Nanobody substitutions against a TetR/AcrR family regulator

An arginine on one helix of the target, a TetR/AcrR family transcriptional regulator from Alphaproteobacteria, faces both an acidic and a basic side chain of the starting nanobody. Every structure and binding outcome here is computed, not measured.

Target sequence: MDATLVAQLDIPGMRPAKQKRSRDLVAELMRAGLALLKDRDFDRLSIADLCAATNITVGSFYARFDGKEAYIRALQSGVVEEARRAMRRDYRADIAWPRGLAGFIEWIVGTSVAWNRRYEGLVRASLRQAGRDPAAWTPLRELGQERVALALPIALSLLGRPPVVGDEDAIRFAFQILSGTVNNMILINPGPFSIHDEATPRMLSRAMLKLIEG

Starting nanobody: QVQLQESGGGLVQPGGSLRLSCAASGLTIRDFFIGWFRQAPGKEREFVAMINGFFGRTDYADSVKGRFTISRDNGKNTVYLQMDSLKPEDTAVYYCAAALFGPYGSDLPERYDSWGQGTQVTVSS

The predicted pose of the binder on its target:
Amino acid sequence: MDATLVAQLDIPGMRPAKQKRSRDLVAELMRAGLALLKDRDFDRLSIADLCAATNITVGSFYARFDGKEAYIRALQSGVVEEARRAMRRDYRADIAWPRGLAGFIEWIVGTSVAWNRRYEGLVRASLRQAGRDPAAWTPLRELGQERVALALPIALSLLGRPPVVGDEDAIRFAFQILSGTVNNMILINPGPFSIHDEATPRMLSRAMLKLIEG
Amino acid sequence: QVQLQESGGGLVQPGGSLRLSCAASGLTIRDFFIGWFRQAPGKEREFVAMINGFFGRTDYADSVKGRFTISRDNGKNTVYLQMDSLKPEDTAVYYCAAALFGPYGSDLPERYDSWGQGTQVTVSS
Repeated sequence: MDATLVAQLDIPGMRPAKQKRSRDLVAELMRAGLALLKDRDFDRLSIADLCAATNITVGSFYARFDGKEAYIRALQSGVVEEARRAMRRDYRADIAWPRGLAGFIEWIVGTSVAWNRRYEGLVRASLRQAGRDPAAWTPLRELGQERVALALPIALSLLGRPPVVGDEDAIRFAFQILSGTVNNMILINPGPFSIHDEATPRMLSRAMLKLIEG
Repeated sequence: QVQLQESGGGLVQPGGSLRLSCAASGLTIRDFFIGWFRQAPGKEREFVAMINGFFGRTDYADSVKGRFTISRDNGKNTVYLQMDSLKPEDTAVYYCAAALFGPYGSDLPERYDSWGQGTQVTVSS
């Protein structure tokens, strides 16, 4: 989370950070919140804890945010935008993908698992909010929809055969399985594999490849 | 905060061996692409080797294949570069780098988000 990204956020209840000092302060608050969410639920995340972790006053927090809800929305938007920029840079049909479709799928799964491990606390908070208010998931839902839109033509080109009826749905559903499995691992972790298991990226990649290739 | 710290550089005779280490903090190496790059005086930074933290896949520059081996210890959060049969042409500052996104062009320095400070390797008789 950097000051340049912070400068581009437009969140209801967040005041624009026009100066470098304001942008740096907001970026530090956001990094601290992401760190605290690794160890606690959003309901237990206090503004006082953020301020203690950053040596930023409660008054300075309210100078930037109306409250905790605007703050969590800013975290979500920042993390989503970081991922969106990387996807737009990296999901490119005009380059050769190492090891073709298998390499592409392995990369998608690996980066998805790593991203979700990194932001697990925020993702869990967002999932729990979505249970009360489905609109709370919209930024992450749109990110996932964009990922599929970018990935679909690439995956089709890497099949090694002409596409047939059903291939698009198989690719779309493979991404649905990936997202659904990862979300379930984060929210309730039912087993037998968790988001933290070394085997998880391998098993997800294998499942997606088998679904797409038949 | 992501930090990468290289160590293990030094002076060695042609045909000798060195082992470089890249200790990481603020990231988990099993989730990242970890690369070694090198830069000789007056030259551009050059790809040496990469390990895909997700699957442990490795790749090497043609100039080092068969002589260098990249490996990792996830328990120590450390990536290694074993350099055998060293040549004067291997003389450079060696850098460790990490990227979360960007498997295409993994041999391109601009795809890596975090960099170490570098460690000097000198191969001279």

Numbering is sequential along each chain, not by an antibody scheme. The binder's D31, R57 and R111 form salt bridges with target R117, E106 and D90, respectively. Its F33, F101 and Y104 rest against target W107, W115 and W97, in that order.

Design 1, R to Q at position 30 and G to D at position 102: a much worse predicted binder. Binder R30 had hydrogen-bonded to the backbone of target H196, while G102 grazed target R89, D90 and W107. An aspartate might be repelled by D90, but the variant has no reliable pose, and neither substitution is tested alone.

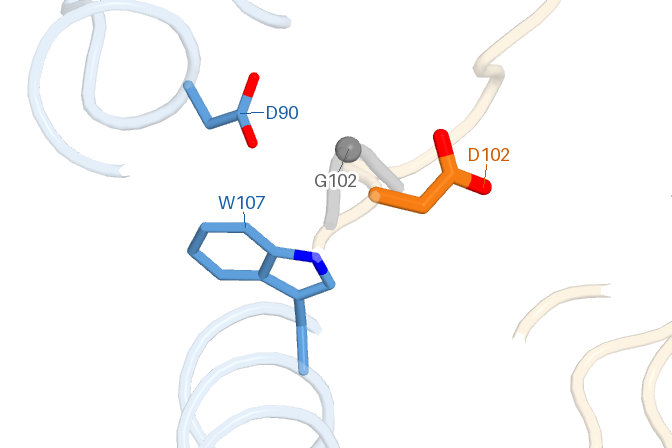
G to D at position 102 near target D90 and W107, with the old side chain gray, the new one orange and target residues blue. In every panel, a dashed line is a polar contact in that particular model; some don't hold up in repeat predictions, and the text doesn't count them.

Design 2 changes F to N at position 54, and the predicted hold is much tighter. The phenylalanine lay against target G110, T111 and A114. Asparagine hydrogen-bonds to target R117 and the G110 backbone and touches P201, suggesting that this spot rewards polar partners over hydrophobic bulk. N54 is carried forward.

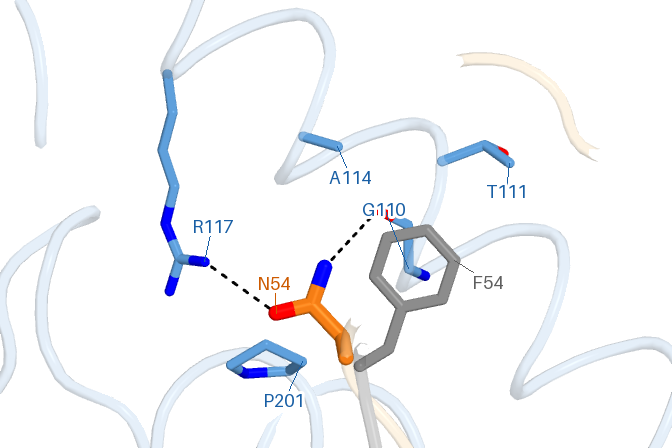
F to N at position 54, with target G110, T111, A114, R117 and P201.

Design 3, R to Y at position 57, is predicted to fall below the best design so far. Tyrosine hydrogen-bonds to target R99 and E106 but gives up the E106 salt bridge, and binder F55 loses target S205. The charge pair may be worth more than relief from the like charge of R99.

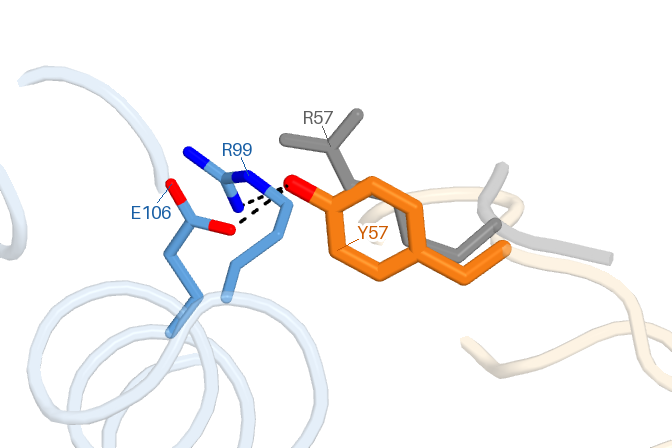
R to Y at position 57, with target R99 and E106.

Design 4, F to L at position 32: a much worse binder in the model. The ring leaned on target R118, whereas leucine finds no lasting partner. Target R89 also trades its contact with binder R111 for a salt bridge to binder D113. These shifts do not clearly explain so large a drop.

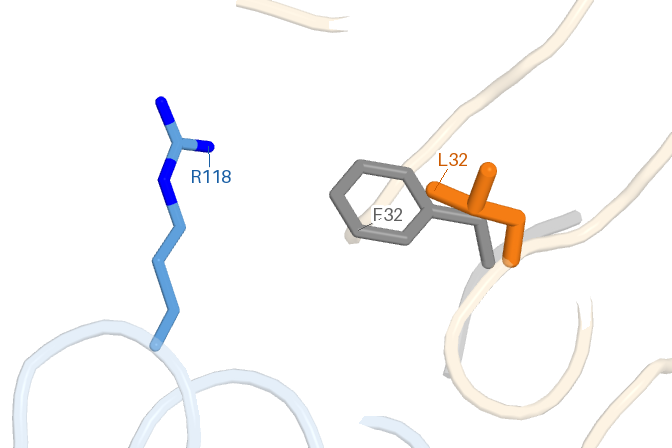
F to L at position 32, beside target R118.

Design 5 changes D to N at position 31, and the computed hold is much looser. Aspartate touched target A114 and paired with R117, and the variant cannot be placed with confidence. Since asparagine is similar in size but neutral, the missing charge is the likely cause.

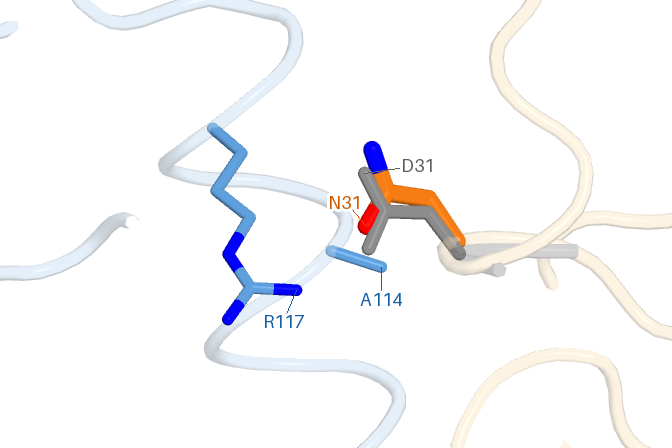
D to N at position 31, laid onto the earlier pose, with target A114 and R117.

Design 6, F to M at position 55, ranks far below the best design so far in predicted binding. Phenylalanine nestled among target E106, P201, R202 and S205. No dependable pose emerges with methionine, whose flexible chain may be a poor replacement for a flat ring.

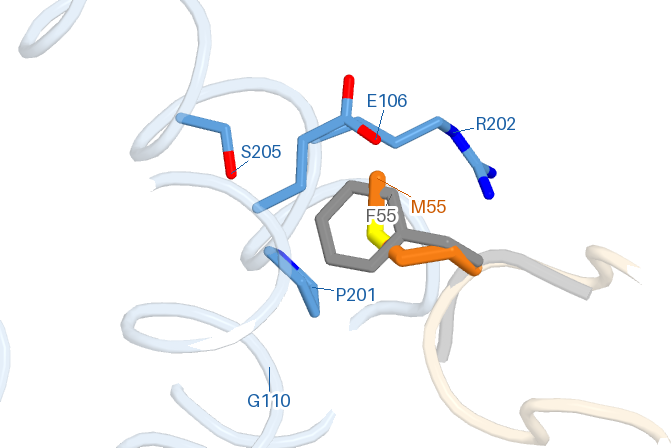
F to M at position 55, with target E106, P201, R202 and S205.

Design 7, L to R at position 100: a much worse predicted binder. Leucine covered target A114 and W115. The new pose is uncertain, but arginine would plausibly bring positive charge onto a nonpolar patch near target R118.

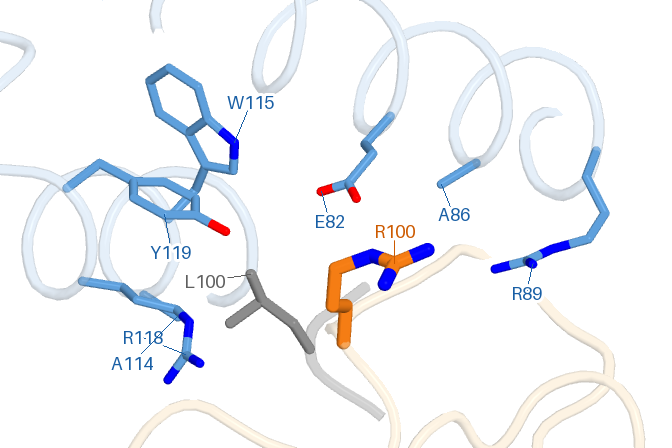
L to R at position 100, laid onto the earlier pose, with target A114, W115 and R118.

Design 8 changes F to S at position 33, F to A at 101, Y to P at 104 and R to Y at 111. The modelled hold is looser. Binder S33 loses target W107 and T111, A101 exchanges target A83, A86 and W115 for T111, and Y111 forfeits the salt bridge to target D90. Binder P104 still meets target W97 and W107. Any of the losses could contribute.

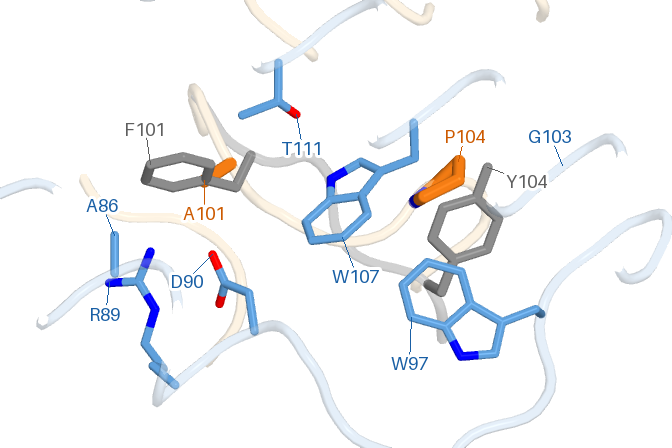
Y to P at position 104 and F to A at 101, with the old binder laid onto the new pose near target A86, W97, W107 and T111.

Design 9 combines R to W at position 30, F to E at 32, F to H at 55 and Y to I at 104. Prediction places it far below the best design so far. The old residues touched target E198, R118, the P201 patch and the W97 patch, respectively. Without a trustworthy pose, the damage cannot be traced.

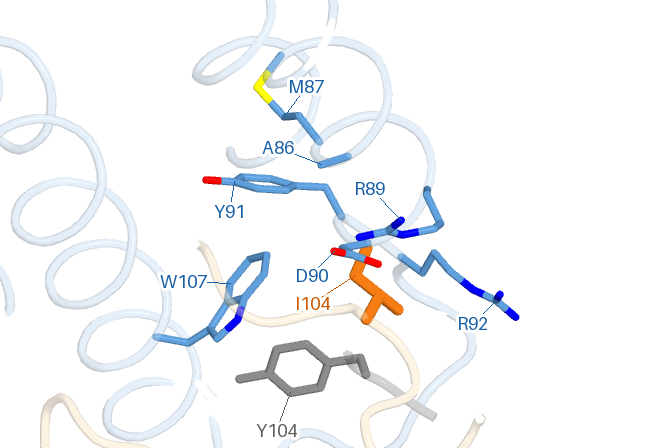
Y to I at position 104, laid onto the earlier pose, with target R89, D90 and W107.

Design 10, L to F at position 100 and Y to P at position 104: a better predicted binder. Binder F100 keeps target A114 and W115 and adds R118, while P104 retains the tyrosine's contacts with target W97, P98 and W107. Broader ring contact or a stiffer loop could be responsible. Both substitutions join N54.

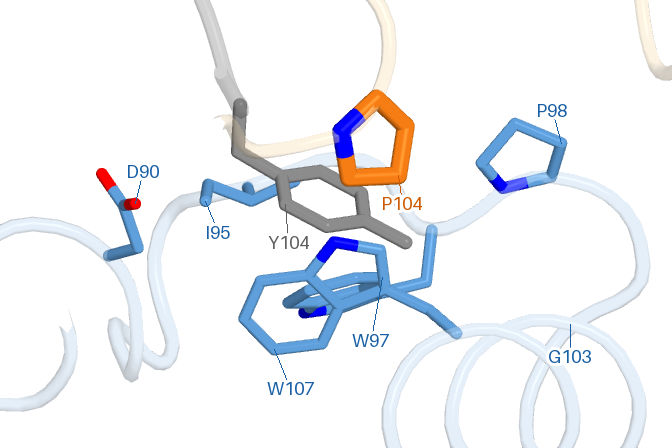
Y to P at position 104, with target I95, W97, P98 and W107.

Design 11 changes F to Q at position 100 and F to M at position 101, and the expected hold is much looser. Both rings lay against target W115. Glutamine now only brushes it, methionine keeps just target A86, and binder F33 loses target T111. Uncovering the tryptophan is a plausible cost.

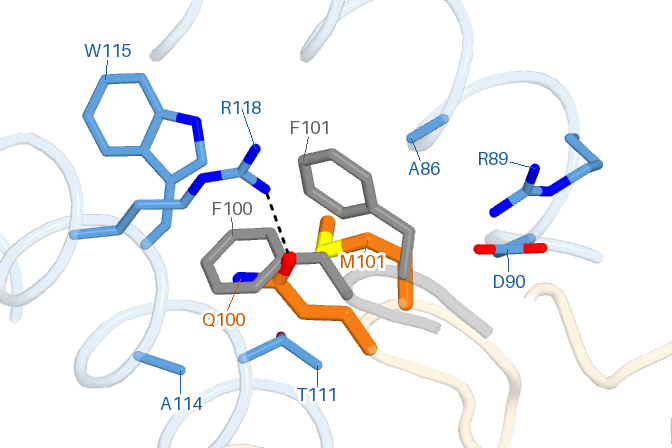
F to Q at position 100 and F to M at 101, with target A86, A114, W115 and R118.

Design 12, R to Y at position 57 on the updated sequence, is computed to rank below the best design so far. Hydrogen bonds to target R99 and E106 again replace the salt bridge, while contacts elsewhere are both gained and lost. The repeat supports a preference for the charge pair.

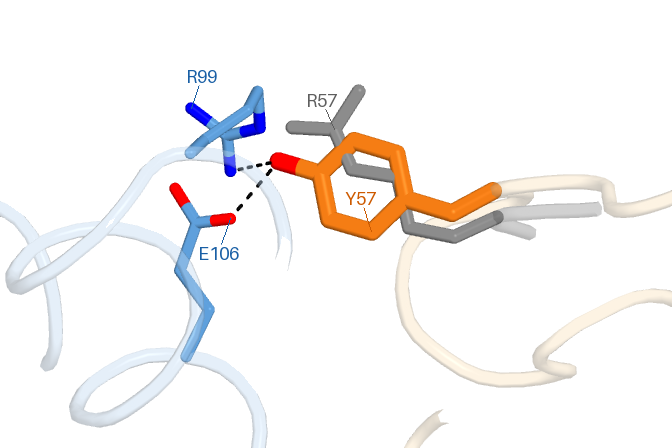
R to Y at position 57, beside target R99 and E106.

Design 13, D to S at position 31, F to L at 32, N to Y at 54 and F to Y at 100: a much worse predicted binder. It finds no convincing pose. Removing binder D31 and N54 takes away a salt bridge and a hydrogen bond to target R117, which may matter, though the other substitutions could share the blame.

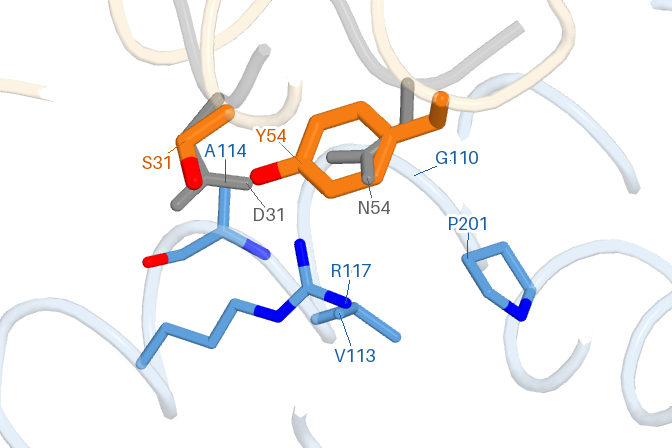
N to Y at position 54 and D to S at 31, with target G110, A114, R117 and P201.

Design 14 changes N to T at position 52, G to P at 53, F to L at 101 and G to N at 105. The predicted hold is tighter. Binder L101 keeps target A86 and W115, and its backbone hydrogen-bonds to target R89. Binder T52 has no stable contact, P53 and N105 only skim the target, and F55 gains target V109. Replacing glycines may steady the loops, but no substitution is isolated. All four are kept.

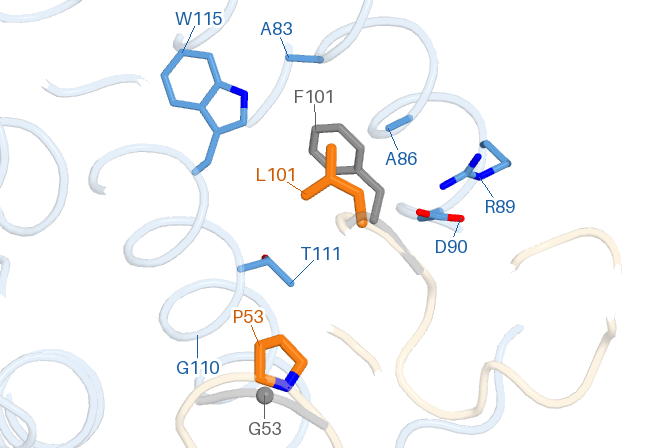
F to L at position 101 and G to P at 53, with target A86, R89, G110, T111 and W115.

Design 15, L to Y at position 101, rises above the best design so far in predicted binding. Tyrosine drops the backbone bond to target R89 but lies against E82, A83, A86 and W115, hydrogen-bonding to E82 and W115. A hydroxyl-tipped ring seems suited to this nonpolar patch with polar edges. The backbone of binder G102 also gains a hydrogen bond to target D90. Y101 is kept.

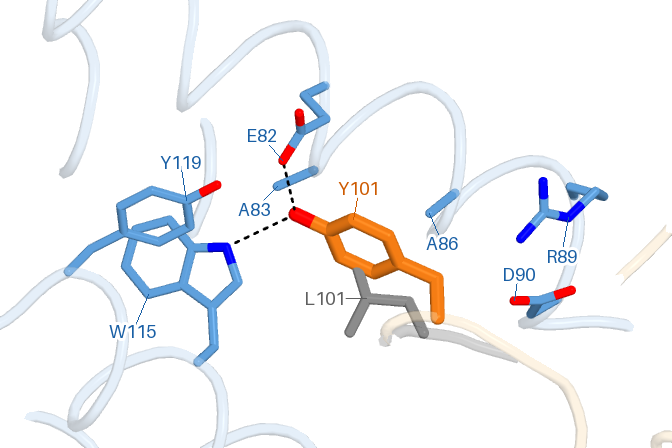
L to Y at position 101, with target E82, A83, A86 and W115.

Design 16, F to A at position 32: essentially no change in predicted binding. By now the ring only grazes target R118. Alanine makes no lasting contact, and binder F33 loses target W107. The ring thus seems dispensable in this background, leaving the earlier leucine result unexplained. F32 stays.

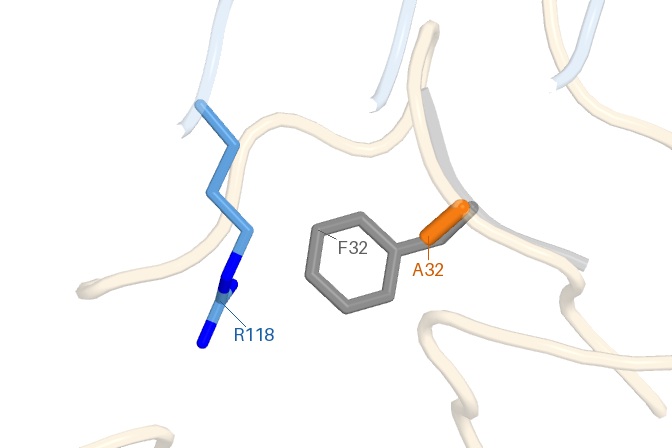
F to A at position 32, beside target R118.

Design 17 changes N to I at position 54, F to Y at 55, Y to R at 101 and N to Y at 105. The modelled hold is much looser, and the pose is unresolved. Losing the hydrogen bonds of binder N54 and Y101 could account for this, as could crowding near target P201.

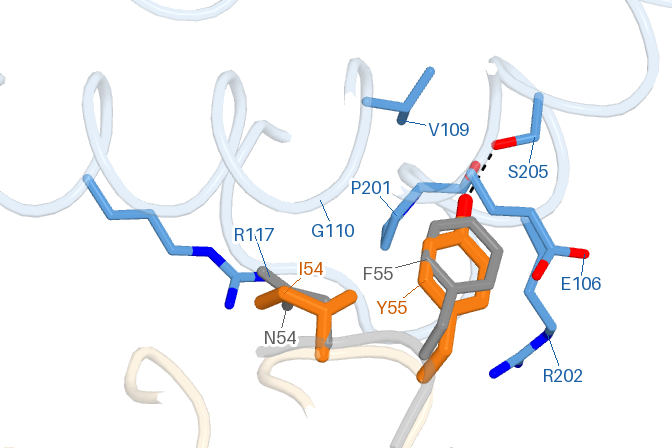
F to Y at position 55 and N to I at 54, with target E106, G110, R117 and P201.

Design 15 is the best overall, with a confidently modelled interface and far better predicted binding than the start. It carries T52, P53, N54, F100, Y101, P104 and N105.

Final nanobody: QVQLQESGGGLVQPGGSLRLSCAASGLTIRDFFIGWFRQAPGKEREFVAMITPNFGRTDYADSVKGRFTISRDNGKNTVYLQMDSLKPEDTAVYYCAAAFYGPPNSDLPERYDSWGQGTQVTVSS

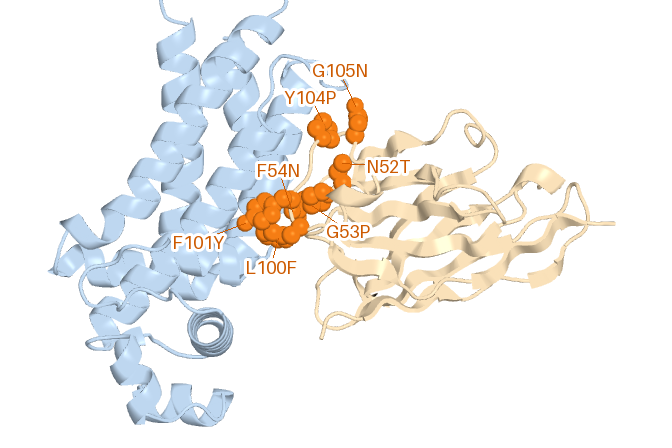
The whole final complex, with the target pale blue, the binder pale orange and side chains that differ from the start as orange spheres.

The predictions favor a binder that meets target R117 with an aspartate at position 31 and a small hydrogen-bonding side chain at 54. They also favor phenylalanine at 55 against the target's P201 patch, arginine at 57 opposite target E106, and tyrosine at 101 reaching target E82 and W115. Single substitutions support each of these choices.

Less direct evidence, from combined substitutions, favors phenylalanines at 33 and 100 and proline at 104 to cover the target's tryptophans, with arginine at 111 pairing with target D90. The predictions argue against neutralizing the salt bridges, putting a bulky ring at 54, or using methionine at 55, arginine at 100 or, for unclear reasons, leucine at 32.